# Fitting a nanobody to a lupin galectin

A protein surface that mixes greasy side chains with charges of both signs poses a chemical problem: a binder must cover the nonpolar groups while finding partners for the polar groups it takes out of water. Our target, a galectin from Lupinus, offers such a site, built from strands and their neighboring loops.

Target sequence: MAADEQVQVAVFAQTNLDTRIAFNTPLDITASAFKRDFERVHFTCLPNIGEIQVNGLMVKQKSCFYYLPDSLPLKYAFPGTRSTWFIHVEVRHLKNPCTSTKRK

Starting nanobody: QVQLQESGGGLVQPGGSLRLSCAASGTGFLSDYMGWYRQAPGKERELVASIFPSGSTVYAESVEGRFTISRDNVKNTLYLQMNSLKPEDTAMYYCRDKGYDSWGQGTQVTVSS

Predicted complex (target, then binder):
């Protein structure tokens, strides 16, 4: 008995902290859900950075950046079939004195 | 592409101030998404401040309240006002343009008595 599989897409994300993470996300994800998922993925992959809050998502076209509204299904920012998504993530640190050894 | 040129670094006493500048050379223009980064000897490069296309700003916790990032579109220049400087702020400071993926060569800031 196989469960239905959710279609996944590869995402390459970079932040203003100059951190870079590649991971898979559901094709139908909204910008708001992606923000919450990215906060978790970033902490899991880069715990030394500490917890972050995502304030915005942007796509880059040439040298310009376009913000993605929270309700937007991300697939509409990346037209085409089976594309890899490249996304820019605006983040800020959350204070966490118990888990941080930061030198920032 | 844009070439970036930082200036305004130097030697300053603790508690002093410096203003760093970053200008596009030639006919290039700075993009709307810029940042300042720094690297002290033996340490990884870290974000100091970002200015985003929305105009919002983000600061490293260690500099918040003391440093201010700003830009002047008429002069095509990014600034970092650095007040209440501490020895821990000693580093090479780099301007970054995220639109063109460009780094400046850096300007040294040294805070010591």
């Amino acid at each position: 008995m196989a469960a239905d599989e959710q279609v996944q897409v590869a995402v390459f994300a970079q932040t203003n902290l100059d951190t870079r993470i590649a991971f898979n996300t559901p094709l139908d994800i909204t910008a708001s859900a992606f923000k919450r998922d990215f906060e978790r993925v970033h902490f899991t992959c880069l715990p030394n950075i500490g917890e972050i809050q995502v304030n915005g998502l942007m796509v880059k076209q040439k040298s310009c950046f376009y913000y993605l509204p929270d309700s937007l299904p991300l697939k509409y920012a990346f037209p085409g079939t089976r594309s890899t998504w490249f996304i820019h993530v605006e983040v800020r640190h959350l204070k966490n004195p118990c888990t941080s050894t930061k030198r920032k | 592409q844009v070439q970036l040129q930082e200036s305004g670094g130097g030697l300053v006493q603790p508690g002093g101030s410096l203003r760093l500048s970053c200008a596009a050379s030639g006919t290039g223009f700075l993009s709307d998404y810029m940042g300042w980064y720094r690297q002290a000897p033996g340490k990884e490069r870290e974000l100091v401040a970002s200015i985003f296309p929305s105009g919002s700003t983000v600061y490293a916790e260690s500099v918040e309240g003391r440093f201010t990032i700003s830009r002047d579109n008429v002069k095509n220049t990014l600034y970092l006002q650095m007040n209440s400087l501490k020895p821990e702020d000693t580093a090479m400071y780099y301007c970054r343009d995220k639109g063109y993926d460009s780094w400046g060569q850096g300007t040294q800031v040294t805070v010591s008595s």

Both chains are numbered sequentially, so nanobody positions follow no antibody numbering scheme. All structures and effects on binding described here come from computation, not measurement.

In the starting model, the binder's Tyr33 (CDR1) and Pro53 (CDR2) rest on the target's Met58 and Phe65. CDR3 forms salt bridges to target Asp18 and Lys60, while framework Tyr37 and Leu47 meet the target loop carrying Asn16 and Leu17. Each candidate is compared with the working design, the best so far.

## K98N

Replacing the binder's Lys98, in CDR3, with asparagine is expected to enhance affinity. The lysine's hydrogen bond to target Gln14 disappears, but Asn98 keeps the backbone hydrogen bond to target Lys60 and the packing against target Phe65. The binder's Tyr33 also gains contact with target Asn16. A shorter, neutral side chain may sit more comfortably near the positive lysine of the target. K98N enters the working design.

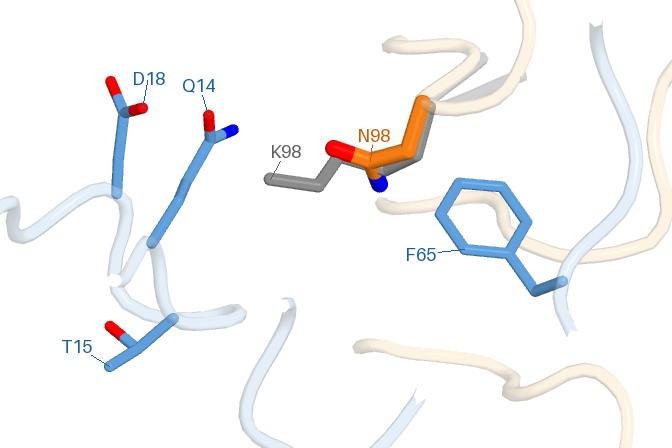
K98N, with the old side chain in gray, the new one in orange, and target residues Gln14, Thr15, Asp18 and Phe65 in blue. Each close-up shows one of several predicted models, with close polar atoms joined by dashes; the text follows the consensus of the predictions, so the two can differ.

## S31Y

With tyrosine at position 31 in CDR1, the candidate ranks far lower. The original serine only grazes target Ser63, and the variant cannot be placed reliably on the target. A large ring may crowd this edge of the site.

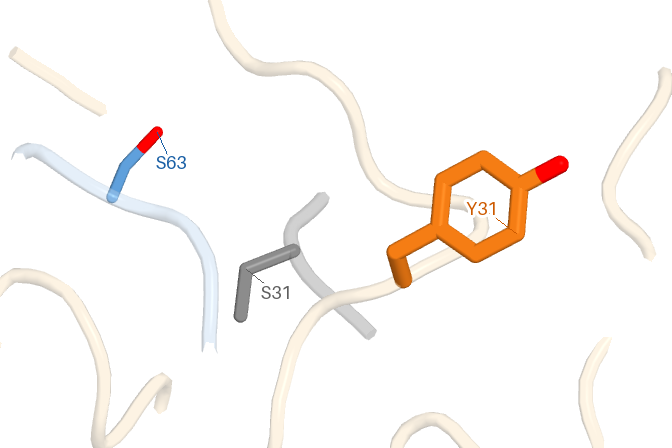
S31Y, overlaid on the earlier design's pose, beside target Ser63.

## P53A

Alanine in place of CDR2's Pro53 is expected to reduce affinity sharply. Proline lies against target Met58, Phe65 and Tyr67, whereas alanine makes no lasting contact. The binder shifts, and its Tyr33 leaves target Met58 as its Phe52 moves onto that residue. Proline probably supplies both a nonpolar surface and a backbone constraint that shapes the loop.

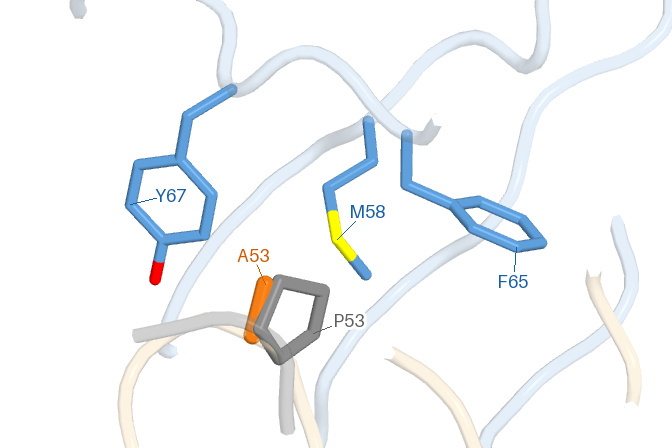
P53A with target Met58, Phe65 and Tyr67.

## F52Y

Adding a hydroxyl to the binder's Phe52, in CDR2, drops the candidate far down the ranking. Phenylalanine packs against target Asn16 and Glu90, but the tyrosine variant yields no trustworthy binding arrangement. The ring tip may lack room for a hydroxyl, or a partner to compensate for burying one.

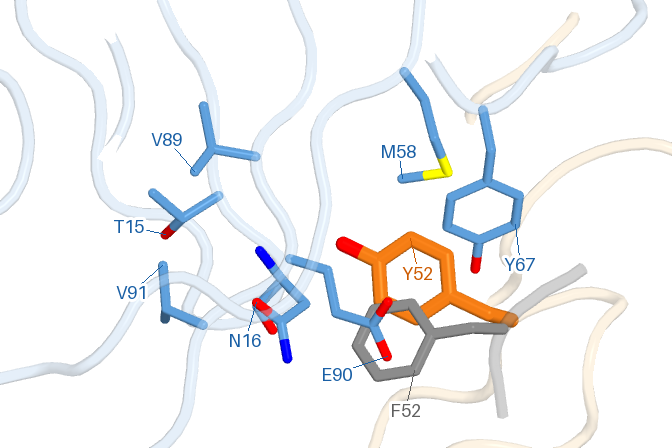
F52Y among target residues including Asn16, Met58, Tyr67 and Glu90.

## G99W

A large reduction in affinity is expected when tryptophan replaces Gly99 in CDR3. Glycine hydrogen-bonds through its backbone to target Lys60; with tryptophan, the binder's placement becomes uncertain. The loop may need glycine's backbone freedom, or simply have no space for an indole.

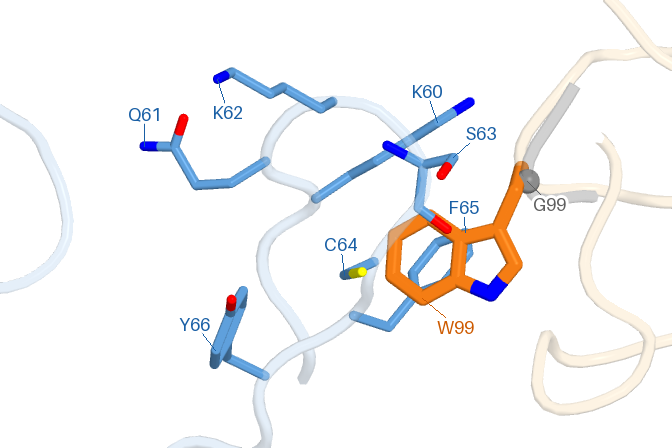
G99W, overlaid on the earlier design's pose, beside the target stretch from Lys60 to Tyr66.

## S31K

Lysine at the binder's position 31 ranks far lower. Serine's light touch on target Ser63 again gives way to an unresolved complex. Since a flexible cation and an aromatic ring both fare poorly, size is a plausible shared cause, though the contacts cannot establish it.

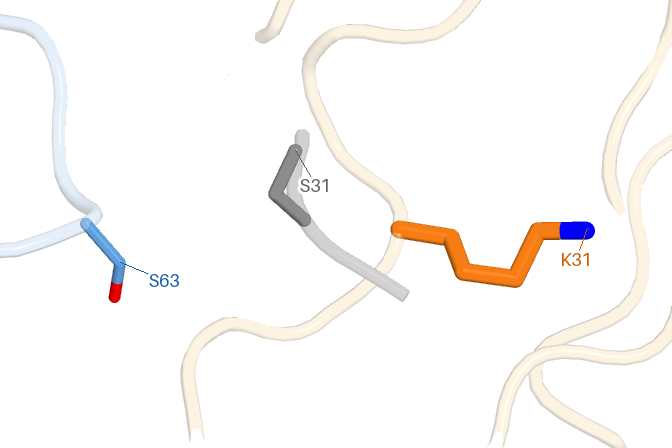
S31K, overlaid on the earlier design's pose, near target Ser63.

## P53F

Changing the binder's Pro53 to phenylalanine is expected to reduce affinity greatly. The new ring keeps contact with target Tyr67 but loses Met58 and Phe65. As with alanine, the binder's Tyr33 leaves target Met58, and its Tyr37 loses a hydrogen bond to the backbone of target Asn16. Together, these candidates suggest that proline's geometry matters beyond its hydrophobicity.

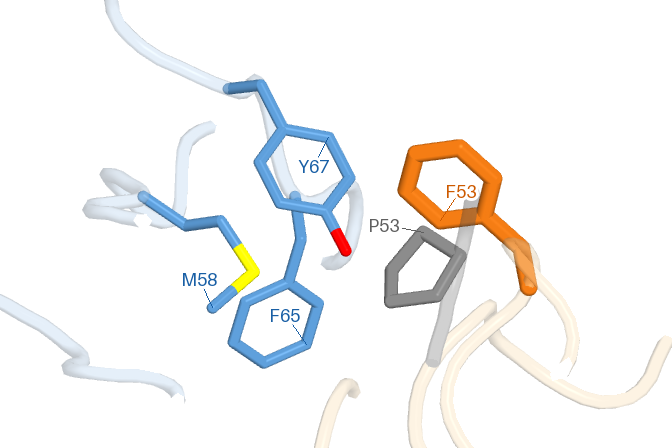
P53F with target Met58, Phe65 and Tyr67.

## V58A

Trimming Val58 in CDR2 to alanine leaves the ranking essentially unchanged. Valine packs against target Arg92, while alanine only brushes Asn16, Val91 and Arg92. The binder's Thr57 gains a backbone hydrogen bond to that arginine, perhaps offsetting the lost packing. The working design keeps valine.

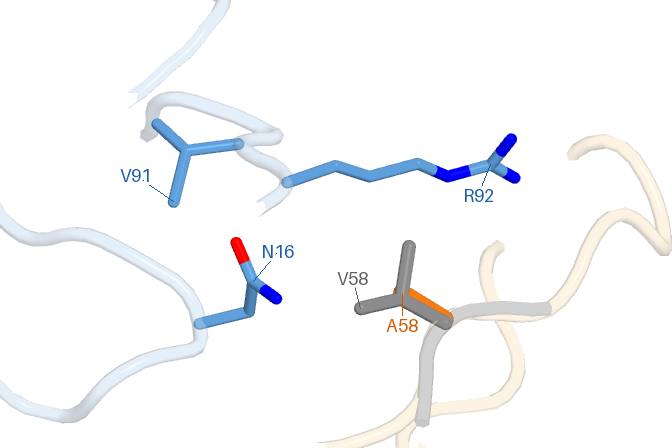
V58A with target Asn16, Val91 and Arg92.

## S50A

The candidate with alanine for CDR2's Ser50 ranks far lower. Serine makes only marginal contact with target Asn16, yet without its hydroxyl no dependable complex emerges. That contact alone does not explain the loss; the hydroxyl may help organize nearby polar groups.

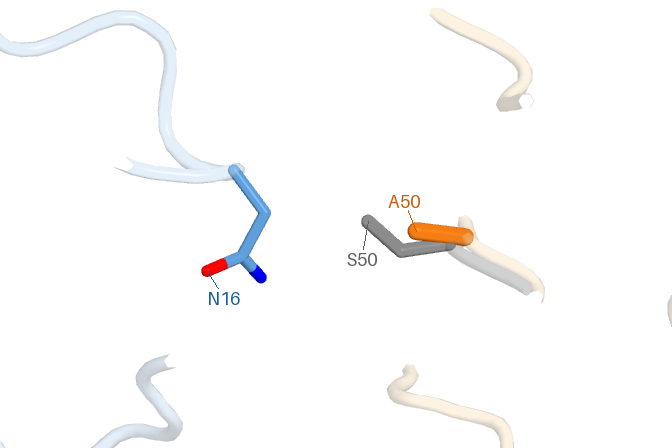
S50A, overlaid on the earlier design's pose, next to target Asn16.

## D101N

Neutralizing Asp101 in CDR3 to asparagine is expected to reduce affinity substantially. Aspartate forms a salt bridge with target Lys60, while asparagine holds no steady contact. Because the two side chains are nearly the same shape, the missing charge is the likely cause.

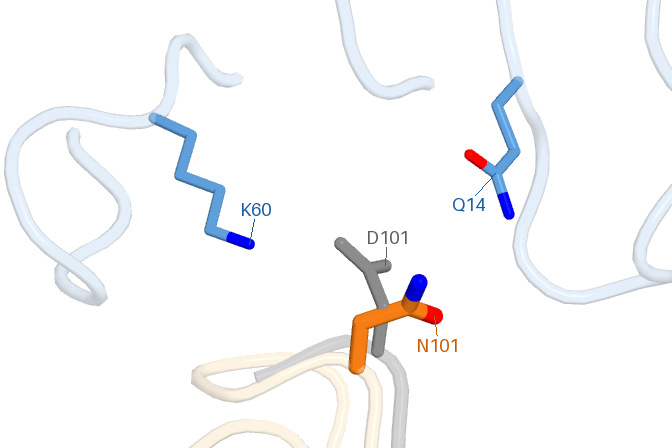
D101N with target Gln14 and Lys60.

## R96H

Histidine in place of CDR3's Arg96 ranks far lower. Arginine pairs with target Asp18, despite lying near the like-charged target Arg20. Histidine, shorter and mostly neutral, finds no stable partner, and the bridge from binder Asp101 to target Lys60 also disappears. The two salt bridges may jointly position the loop.

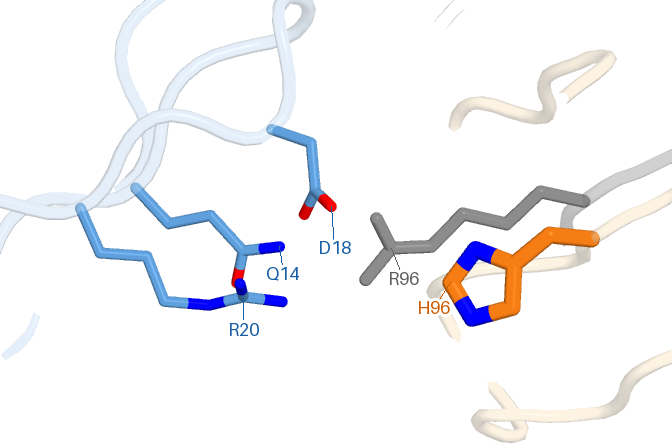
R96H with target Gln14, Asp18 and Arg20.

## Y100H

Exchanging Tyr100 in CDR3 for histidine is expected to reduce affinity steeply. Tyrosine rests on target Ser63, whereas histidine merely skims target Lys60. Farther away, the binder's Tyr33 picks up target His88, but its Pro53 loses target Met58 and Phe65. The change appears to disturb how the whole binder sits.

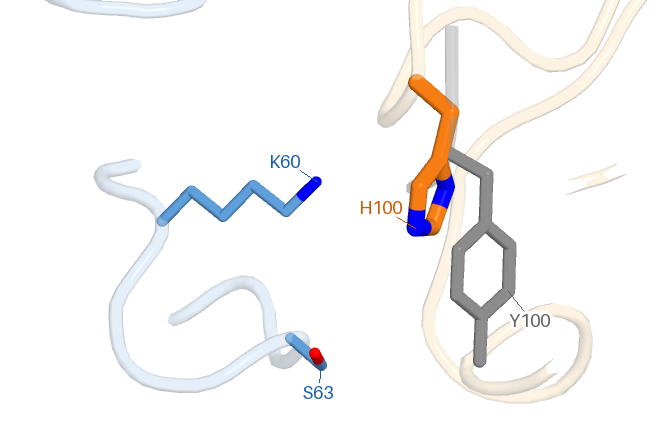
Y100H with target Lys60 and Ser63.

## Y33S

Shrinking Tyr33 in CDR1 to serine gives a much lower-ranking candidate. Tyrosine spans target Asn16, Met58 and Phe65, and the serine variant has no convincing placement. Serine is probably too small and polar to cover this largely nonpolar patch.

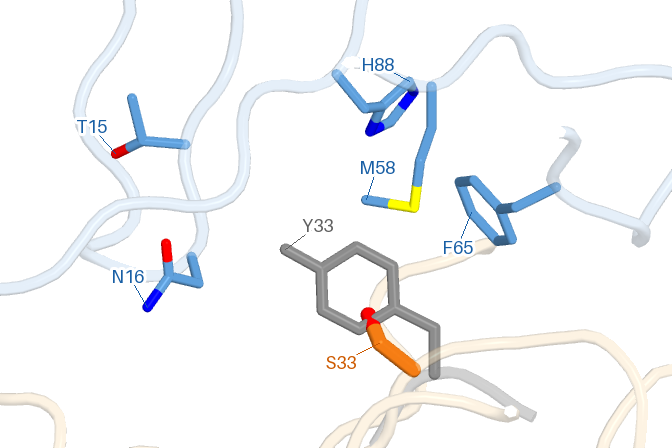
Y33S, overlaid on the earlier design's pose, with target residues including Asn16, Met58 and Phe65.

## S56E

Glutamate at position 56 in CDR2 is expected to reduce affinity. Serine hydrogen-bonds to target Glu90. Glutamate gains a salt bridge with target Arg92, but loses that hydrogen bond and brings its own negative charge close to Glu90. These costs seem to outweigh the new pairing.

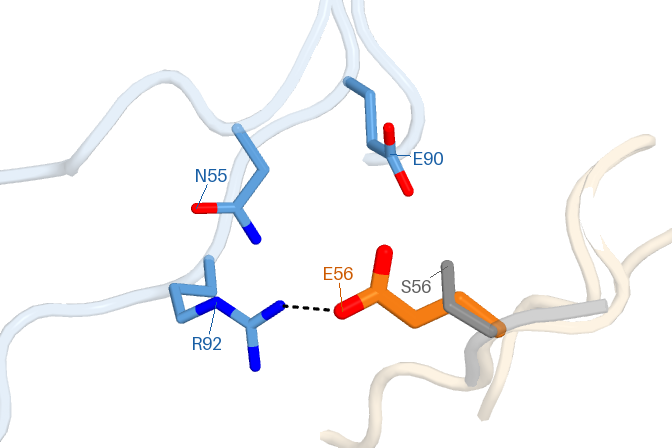
S56E with target Asn55, Glu90 and Arg92.

## S54R

With arginine replacing Ser54 in CDR2, the candidate ranks higher. Serine both hydrogen-bonds to and packs against target Tyr67. Arginine gives up that hydrogen bond but keeps the packing, adding a salt bridge to target Glu90 and a hydrogen bond to the backbone of target Asn55. Its reach and positive charge appear to suit this acidic spot. S54R joins K98N in the working design.

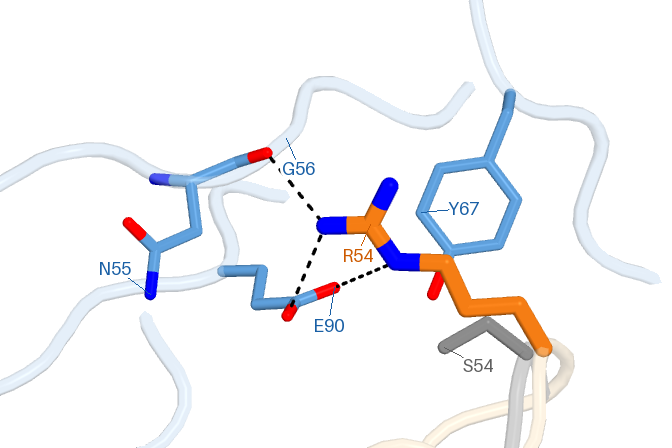
S54R with target Asn55, Gly56, Tyr67 and Glu90.

## Y100F

Removing the hydroxyl from the binder's Tyr100 is expected to reduce affinity greatly. Phenylalanine still packs against target Ser63, so the local contact does not explain the result. Elsewhere, binder Tyr37 and Ser50 lose their hydrogen bonds to target Asn16, and binder Val58 leaves target Arg92. Since histidine also ranks far lower here, the complete tyrosine side chain may help orient the binder.

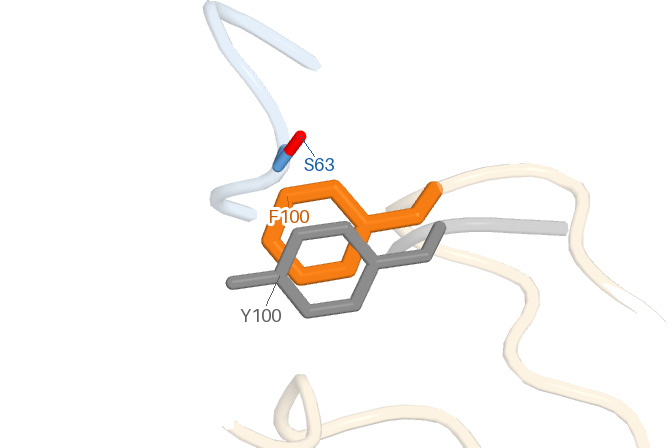
Y100F beside target Ser63.

## The final design

The best design overall is S54R/K98N, which ranks far higher than the starting nanobody and has a confidently predicted interface.

Final sequence: QVQLQESGGGLVQPGGSLRLSCAASGTGFLSDYMGWYRQAPGKERELVASIFPRGSTVYAESVEGRFTISRDNVKNTLYLQMNSLKPEDTAMYYCRDNGYDSWGQGTQVTVSS

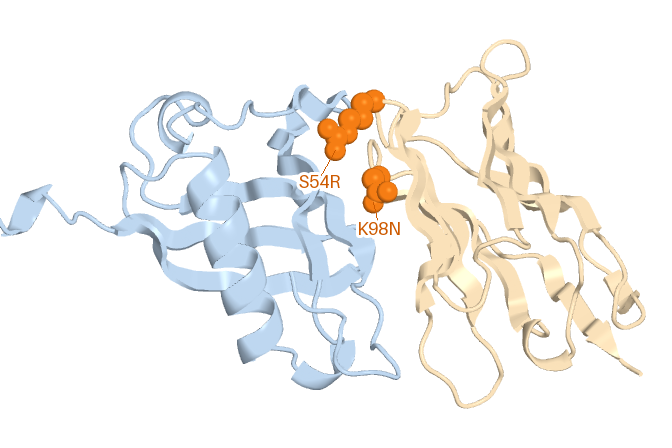
The final complex, with the target in pale blue, the binder in pale orange and the side chains changed by S54R/K98N as orange spheres.

## What this target wants from a binder

The predictions favor a closely fitted core: binder Tyr33 and Pro53 over target Met58 and Phe65, with binder Phe52 against target Asn16 and Glu90. Beside it, binder Tyr37 and Ser50 supply hydrogen bonds to target Asn16.

They also favor matched charges, with binder Arg96 facing target Asp18, binder Asp101 facing target Lys60, and binder Arg54 reaching target Glu90. Elsewhere on the binder, neutral asparagine is preferred to lysine at 98, serine to glutamate at 56, and tyrosine to histidine or phenylalanine at 100. Position 58 accepts valine or alanine.

The modelled results argue against bulk at binder positions 31 and 99, replacing Pro53, neutralizing either CDR3 salt bridge, or placing an acid beside target Glu90. Even a hydroxyl deserves caution: adding one at binder position 52, or removing one at 50 or 100, is expected to reduce affinity sharply.